# Substitutions in a nanobody against a DUF4288 protein

The target is a DUF4288 domain-containing protein from Cyanophyceae.

Target sequence: MTKEEFYRSKHIVAIEWWLHECDLPKKLTWARLRVFDDATADSCFEEGGKLYGFENRDFAAYILSEDEYISFQGMDAEDEQEYGIKLAEIYTPAWLDNPVQLFEYFGSY

Starting nanobody, numbered sequentially along the chain: QLQLVESGGGLVQAGGSMRLSCAASRNIINYLVGWHRQAPGKQRELVAKIFSGIIYYADSVKGRFTISRDNTKNTVYLQMNSLKVEDTAVYYCAANRIRSADTYWGQGTQVTVSS

Co-folded model of the target and the binder:
């Protein structure tokens, strides 16, 4: 599936931010998961980086977790203790997209 | 620390049904949660696991067992249908971050299927 085919007539309905577990608390290393109105999703591991397309949000989330990322919205007070962070002091990124970003359809499993 | 408490085990006739529950002490959104079992004289084996909406079943239980989760109750279920004598085992709930070697285990619950 091409980039043009994947993104045709889609609208973002949710954005999730994920943190690379092993960089905490020293560094905040973000990944972004986007969910579209047709239930497809994409992920990106850095601002302006390669886009990975998925057939659904759950597959994208599984791949992020397999890459040792954890959902920031899923974190709680016990994660604060475990990782030595304060959730109230952490702000999610405001990444801008580059129209020439590389794309790969990771698909379904 | 994540604590897991299993419930729902017991004695059932072959062909019957049983539902196991695994209650977690905290939210489990970032955890892969699974059911394992250990029959007498055998190694512990994975039965089913769930992360978000992604589910795996062992071939021996596929089509008969259903894993599900309720994030509002921090609970994972195993619905066991068409039970066989071979399903007799101690069933354990387990949770881990996907690539973590650190697994949290429950105490186990006995399931006995009589012929």
């Amino acid at each position: 599936m091409t980039k043009e085919e994947f993104y045709r007539s889609k609208h973002i309905v949710a954005i999730e931010w994920w943190l690379h577990e092993c960089d905490l608390p020293k560094k905040l290393t973000w990944a972004r998961l986007r969910v579209f109105d047709d239930a497809t999703a994409d992920s990106c591991f850095e601002e302006g980086g390669k886009l990975y397309g998925f057939e659904n949000r759950d597959f994208a989330a599984y791949i992020l977790s397999e890459d040792e990322y954890i959902s920031f919205q899923g974190m709680d007070a016990e994660d604060e203790q475990e990782y030595g962070i304060k959730l109230a002091e952490i702000y999610t990124p405001a990444w801008l997209d580059n129209p020439v970003q590389l794309f790969e359809y990771f698909g379904s499993y | 620390q994540l604590q897991l408490v299993e419930s729902g085990g017991g004695l059932v006739q072959a062909g019957g049904s049983m539902r196991l529950s695994c209650a977690a002490s905290r939210n489990i959104i970032n955890y892969l949660v699974g059911w394992h079992r250990q029959a007498p004289g055998k190694q512990r084996e994975l039965v089913a696991k769930i992360f978000s909406g992604i589910i795996y079943y062992a071939d021996s239980v596929k089509g008969r067992f259903t894993i599900s989760r309720d994030n509002t109750k921090n609970t994972v279920y195993l619905q066991m249908n068409s039970l066989k004598v071979e399903d007799t085992a101690v069933y354990y709930c387990a949770a881990n971050r996907i690539r973590s070697a650190d697994t949290y285990w429950g105490q186990g619950t006995q399931v006995t299927v009589s012929s």

All structures and effects on binding described here are computed predictions, not measurements.

## Trial 1: Arg26Gly/Arg99Ile

With Arg26Gly/Arg99Ile in the nanobody, predicted affinity decreases sharply. Arg26, in CDR1, forms salt bridges with target Asp76, Glu78 and Asp79, while Arg99, in CDR3, lies against target Glu66 and hydrogen-bonds to its backbone. The variant cannot be placed reliably on the target. Losing positive charge opposite an acidic surface is the likely cause, though the substitutions cannot be judged separately. The starting sequence remains the working design.

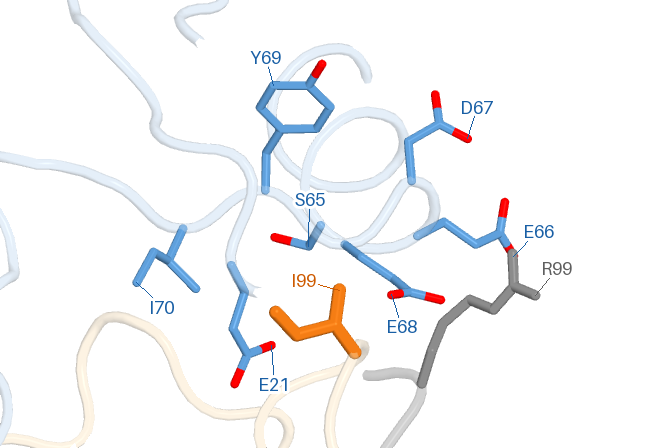
Arg99Ile laid onto the earlier pose near target Glu66 and Glu68, with the old side chain gray, the new one orange and target residues blue. The close-ups each come from a single predicted structure, whose polar contacts are dashed; the discussion ignores those that don't recur across predictions.

## Trial 2: Ile54Leu

Ile54Leu, in CDR2, increases predicted affinity and enters the working design. Both side chains rest against Asp58 and Tyr62 on a target helix. Leucine keeps the same hydrophobic bulk but branches farther from the backbone, so it may simply fit that surface more comfortably.

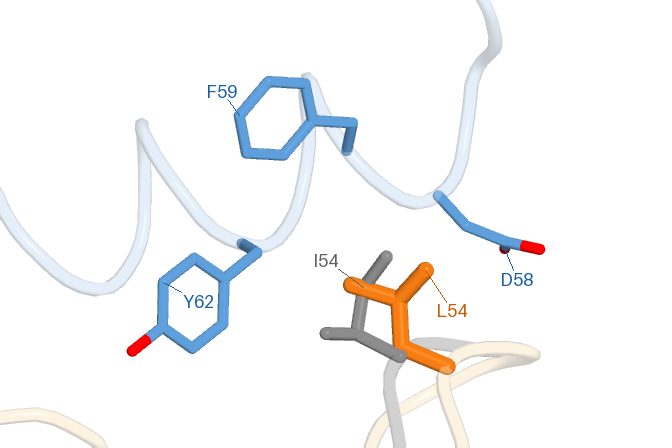
Ile54Leu beside target Asp58, Phe59 and Tyr62.

## Trial 3: Gly53Arg

Predicted affinity decreases steeply with Gly53Arg, so glycine stays. The backbone of this CDR2 glycine hydrogen-bonds to target Asp58, whereas arginine yields no dependable model of the complex. A positive charge might seem well placed beside an aspartate, but the loop probably needs glycine's small size or backbone freedom.

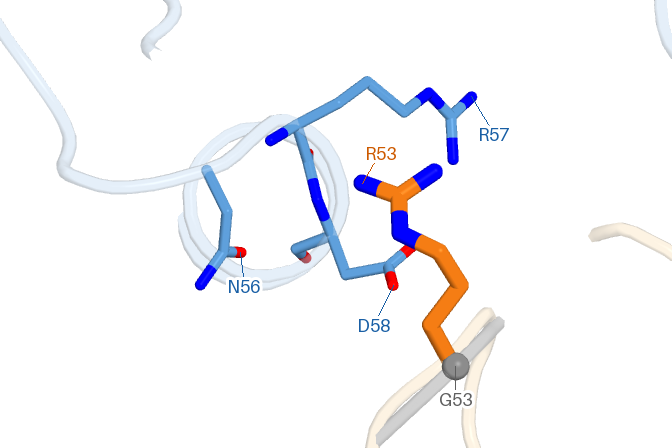
Gly53Arg laid onto the earlier pose near target Asn56, Arg57 and Asp58.

## Trial 4: Leu32Glu/Asn96Gly/Asp102Leu

The combination Leu32Glu/Asn96Gly/Asp102Leu increases predicted affinity, and all three are carried forward. Position 32 is in CDR1 and the others are in CDR3; none touches the target consistently, before or after. An effect on loop shape is possible, but the contacts neither explain the gain nor show which substitution supplies it.

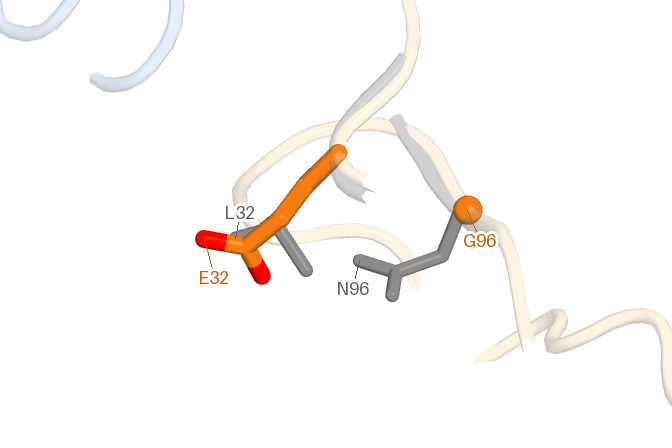
Leu32Glu and Asn96Gly, with no target residue close enough to draw.

## Trial 5: Arg26Asp

Arg26Asp brings a large decrease in predicted affinity and is dropped. Where arginine paired with target Asp76, Glu78 and Asp79, the variant has no convincing bound arrangement. Aspartate is shorter and negatively charged, so it presumably turns attraction to this acidic cluster into repulsion.

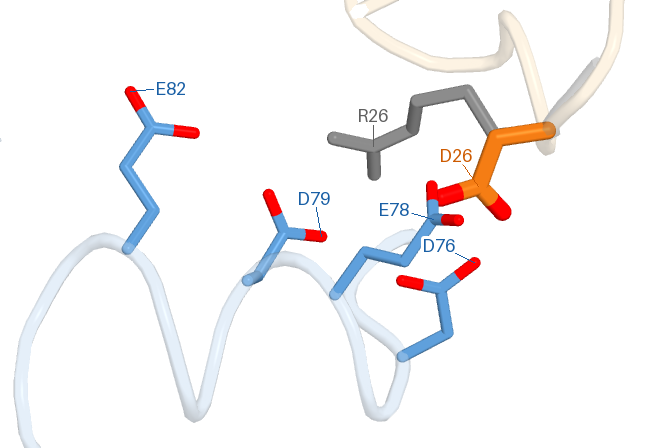
Arg26Asp laid onto the earlier pose, facing target Asp76, Glu78, Asp79 and Glu82.

## Trial 6: Ile55Thr

Predicted affinity increases with Ile55Thr, which joins the working design. Neither residue makes a persistent target contact from this CDR2 position, so the interface offers no direct explanation. A smaller, more polar side chain may suit the nanobody's own surface better.

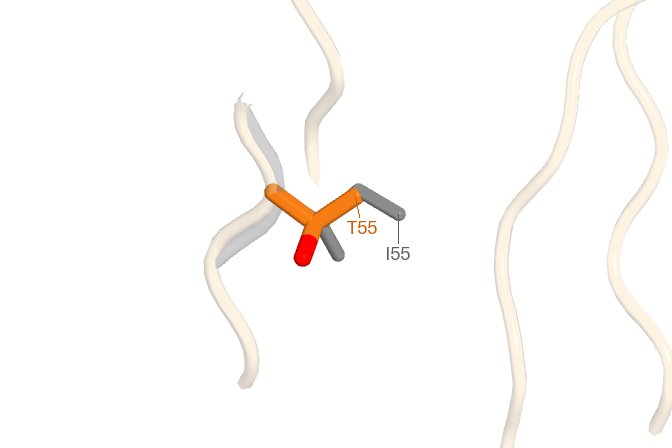
Ile55Thr, with no target residue near enough to show.

## Trial 7: Arg26Trp

On making Arg26Trp, predicted affinity decreases greatly, and arginine is retained. The salt bridges to target Asp76, Glu78 and Asp79 give way to a complex that cannot be modelled with confidence. Tryptophan offers a broad surface but no charge, which suggests that bulk cannot stand in for ion pairing here.

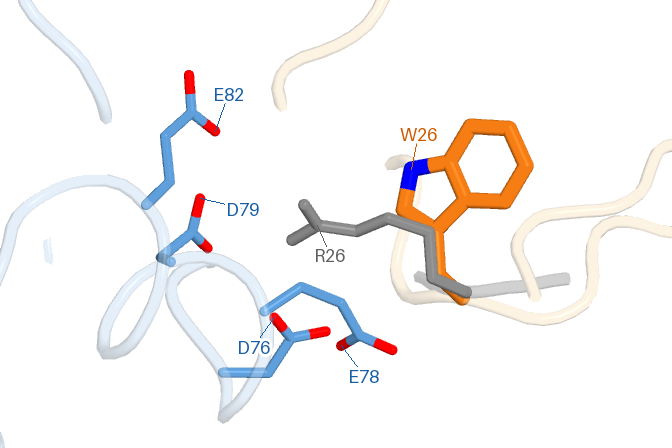
Arg26Trp near target Asp76, Glu78, Asp79 and Glu82.

## Trial 8: Ile98His

Ile98His, in CDR3, decreases predicted affinity and is not kept. Isoleucine nestles against target Tyr62, Ser65 and Glu66, while histidine only grazes target Glu21, Ser65 and Glu68. The flat, polar ring seems a poorer match for this helix face than a branched hydrocarbon.

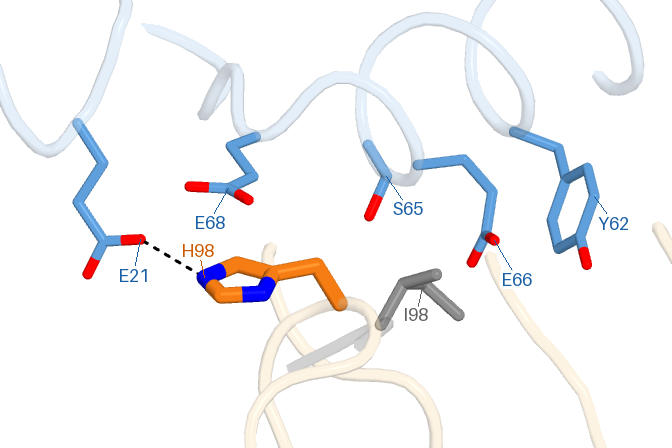
Ile98His among target Glu21, Tyr62, Ser65, Glu66 and Glu68.

## Trial 9: Arg26Lys

With Arg26Lys, predicted affinity decreases, though less than with aspartate or tryptophan. Lysine keeps the salt bridges to target Asp76 and Asp79 and still leans on Glu78, but no longer pairs with its charge. Binder Arg99 also loses its hydrogen bond to the target Glu66 backbone. Positive charge appears to do much of the job, with arginine's broad guanidinium group adding something more. Arginine stays.

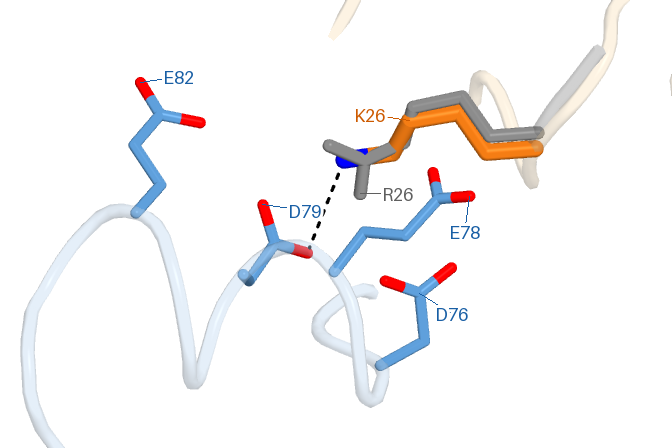
Arg26Lys facing target Asp76, Glu78, Asp79 and Glu82.

## Trial 10: Tyr31Phe

Tyr31Phe increases predicted affinity and is adopted. Neither ring engages the target steadily from this CDR1 position. Elsewhere, binder Ser52 gains packing against target Asp58, and binder Arg26 gives up its salt bridge to target Glu78. Removing the hydroxyl may subtly reseat the nanobody. The Glu78 bridge looks dispensable, so its loss is unlikely to be the whole explanation for lysine's result.

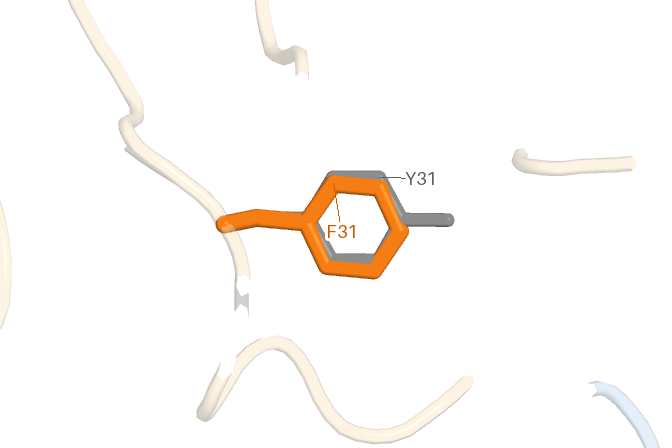
Tyr31Phe, with no target residue within drawing range.

## Trial 11: Arg26Asn

A large decrease in predicted affinity follows Arg26Asn, leaving the working design unchanged. Arginine's salt bridges to target Asp76 and Asp79 and its packing against Glu78 shrink to a glancing contact with Asp76. Binder Arg99 also loses a salt bridge that it now makes to target Glu68. Polarity without length or positive charge seems insufficient at position 26.

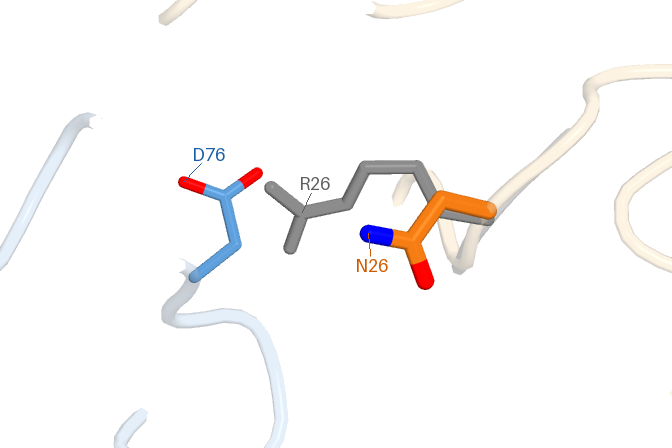
Arg26Asn near target Asp76, with the old binder laid onto the new pose.

## Trial 12: Phe51Glu

Phe51Glu, in CDR2, sharply decreases predicted affinity and is discarded. The phenyl ring covers target Ala61, Tyr62 and Ser65; glutamate instead puts a negative charge near target Glu66. The nanobody shifts, with CDR1 gaining contacts to target Gly74 while losing packing on Glu78 and a hydrogen bond to Asp76. Binder Ser52 also lets go of target Arg57. Lost packing and charge repulsion probably both contribute.

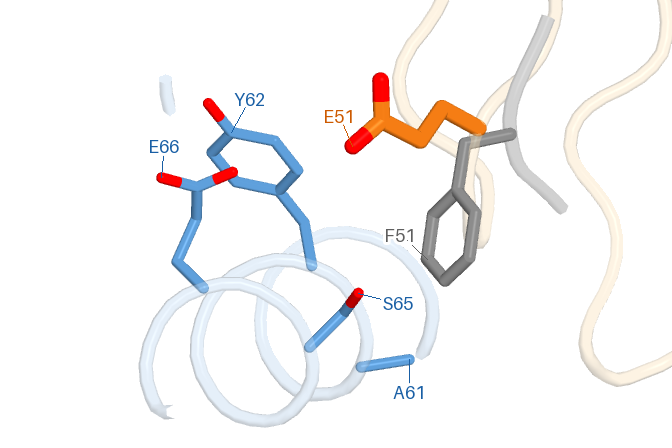
Phe51Glu beside target Ala61, Tyr62, Ser65 and Glu66.

## Trial 13: Gly96Ala/Arg99Pro

For Gly96Ala/Arg99Pro, predicted affinity decreases steeply, and neither is kept. Position 96 has no lasting target contact with either residue. Proline at 99 lies against target Glu66 and Glu68 but cannot reproduce arginine's salt bridge to Glu68. The lost charge may matter, although both substitutions also restrict the CDR3 backbone, and their effects are not separable.

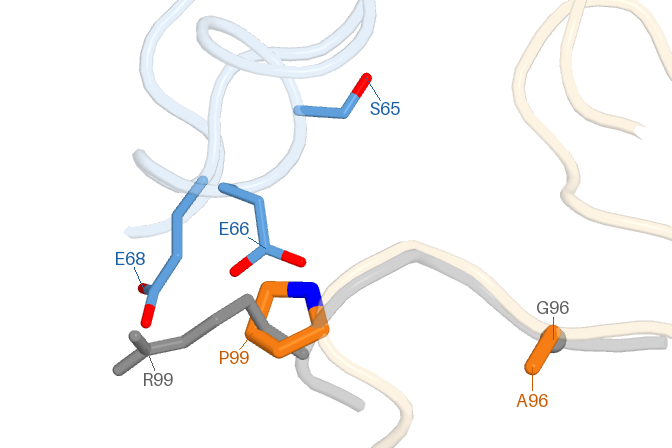
Gly96Ala and Arg99Pro with target Ser65, Glu66 and Glu68.

## Trial 14: Gly53His

Gly53His greatly decreases predicted affinity, so glycine remains. In place of glycine's backbone hydrogen bond to target Asp58, histidine both hydrogen-bonds to that aspartate and rests against it. These contacts do not explain the loss. Taken with the arginine variant, the result suggests a loop conformation that accommodates large side chains poorly.

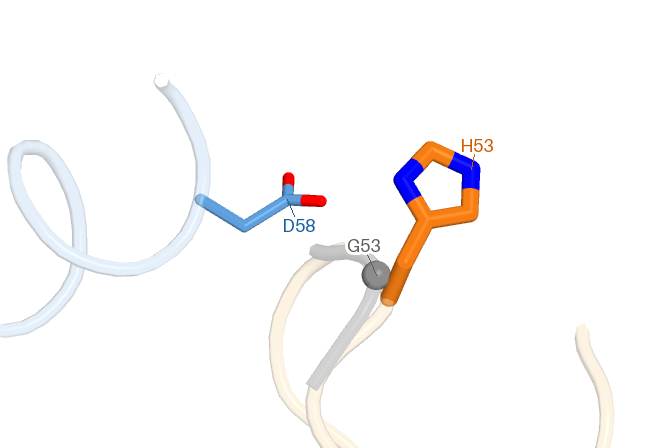
Gly53His next to target Asp58.

## Trial 15: Arg26Gly/Glu32Arg

Predicted affinity decreases sharply with Arg26Gly/Glu32Arg, and the pair is set aside. Glycine cannot make Arg26's salt bridges to target Asp76 and Asp79, Glu32 had no regular target contact, and no trustworthy pose emerges. An arginine elsewhere in CDR1 does not rescue the design. Earlier trials make position 26 the likely cause, but Glu32Arg is not tested alone.

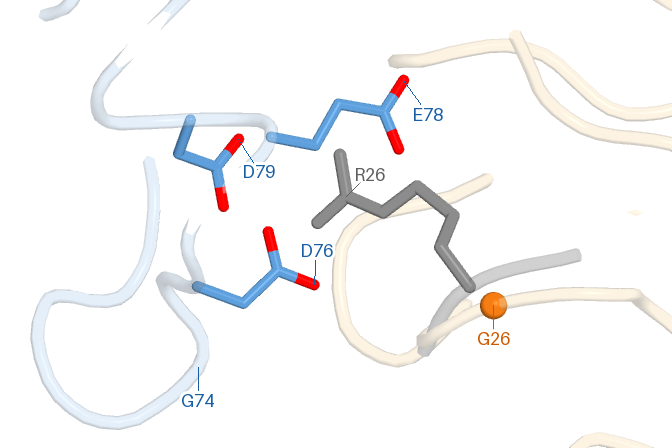
Arg26Gly near target Gly74, Asp76, Glu78 and Asp79.

## Trial 16: Ile28Leu/Arg97Lys

With Ile28Leu/Arg97Lys, predicted affinity increases, and both enter the working design. Going into this trial, CDR3's Arg97 pairs with target Glu21, hydrogen-bonds to the Tyr69 backbone and lies against Ile70. Lysine instead forms salt bridges with target Asp79 and Glu82 and a hydrogen bond to Tyr83. This move to the acidic helix plausibly helps. Position 28, in CDR1, has no consistent target contact either way, but could contribute indirectly.

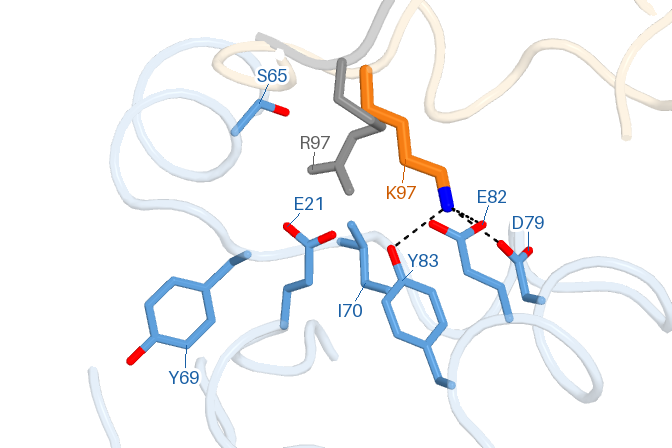
Arg97Lys among target Glu21, Tyr69, Ile70, Asp79, Glu82 and Tyr83.

## Trial 17: Ile98His

Ile98His, tried in this newer background, again decreases predicted affinity, and isoleucine stays. Histidine now sits against target Ser65 and Glu66 and hydrogen-bonds to Glu66, but lacks isoleucine's contact with Tyr62. Target Asp58 also loses its packing with binder Ser52 and its hydrogen bond to binder Gly53. Both histidine trials give up Tyr62, suggesting that this packing is worth more than an added polar contact.

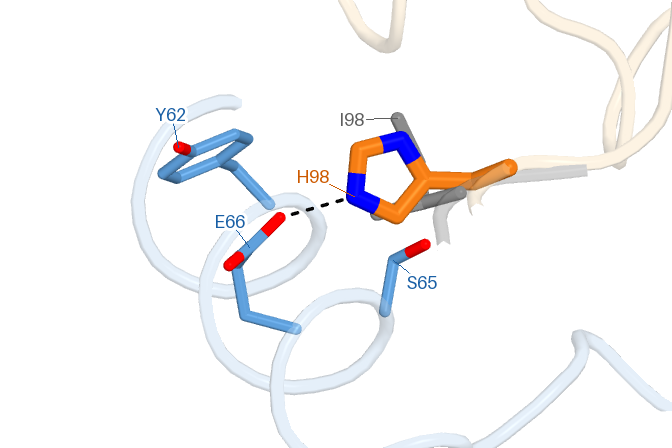
Ile98His beside target Tyr62, Ser65 and Glu66.

## Trial 18: Phe51Ile

Phe51Ile produces a large decrease in predicted affinity and is not adopted. Isoleucine holds none of the ring's contacts with target Ala61, Tyr62 and Ser65. Binder Ser52 leaves target Arg57 and Asp58 for Ala61, and binder Asn27 gains packing on target Gly74. Hydrophobicity alone appears inadequate; the ring's reach and flat shape probably matter.

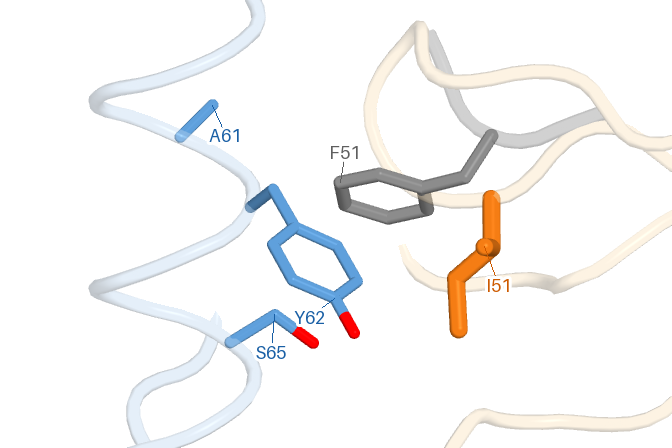
Phe51Ile opposite target Ala61, Tyr62 and Ser65.

## Trial 19: Phe51Asn

With Phe51Asn, predicted affinity decreases greatly, so phenylalanine is retained. Asparagine still touches target Tyr62 but not Ala61 or Ser65. Binder Ser52 trades its hydrogen bonds to target Arg57 and Asp58 for packing against Ala61 and Tyr62, and binder Asn27 again settles against target Gly74. Every replacement of Phe51 disturbs its neighbor Ser52, so the ring may also hold CDR2 in register.

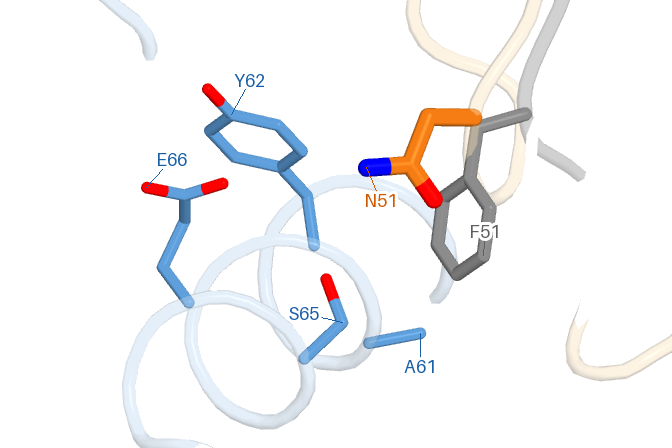
Phe51Asn beside target Ala61, Tyr62, Ser65 and Glu66.

## The final design and what the target favors

The best design is the one from trial 16, carrying Ile28Leu/Tyr31Phe/Leu32Glu/Ile54Leu/Ile55Thr/Asn96Gly/Arg97Lys/Asp102Leu. Its predicted affinity is far higher than that of the start, and its interface is modelled with confidence.

Final sequence: QLQLVESGGGLVQAGGSMRLSCAASRNLINFEVGWHRQAPGKQRELVAKIFSGLTYYADSVKGRFTISRDNTKNTVYLQMNSLKVEDTAVYYCAAGKIRSALTYWGQGTQVTVSS

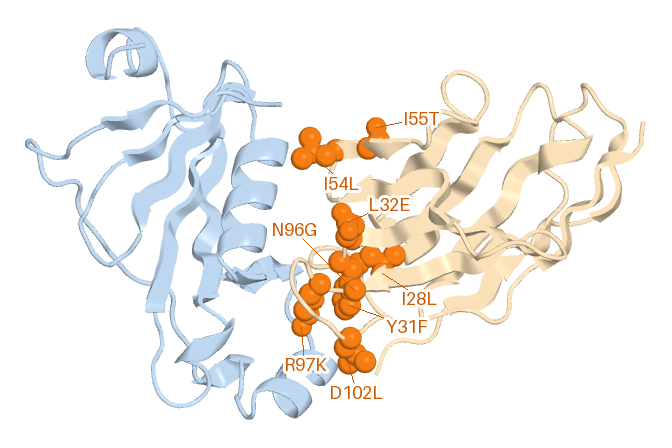
The final complex, with the target pale blue, the binder pale orange and side chains that differ from the start as orange spheres.

The predictions favor long, positive side chains opposite the target's acidic patches. Binder Arg26 pairs with target Asp76 and Asp79; lysine is a weaker substitute, and the neutral or acidic residues tried are far weaker. Binder Lys97, introduced together with Leu28, reaches target Asp79, Glu82 and Tyr83, while binder Arg99 pairs with target Glu66 in the final model.

Along the target helix around Tyr62, the predictions favor nonpolar binder residues of particular shapes: an aromatic ring at 51, leucine at 54 and isoleucine at 98. Small residues suit the adjoining loop, where binder Ser52 hydrogen-bonds to target Arg57 and Asp58 and the binder's Gly53 backbone meets that same aspartate. Binder Asn27, Ile29 and Asn30 add contacts around target Ile70, Ser71 and Gly74, though they are never varied.

The models argue against removing the charge at 26, placing a smaller or acidic residue at 51, adding bulk at 53, putting histidine at 98, or combining alanine at 96 with proline at 99. Predicted gains come from keeping these anchors while making conservative changes beside them or altering loop positions that have no regular contact with the target.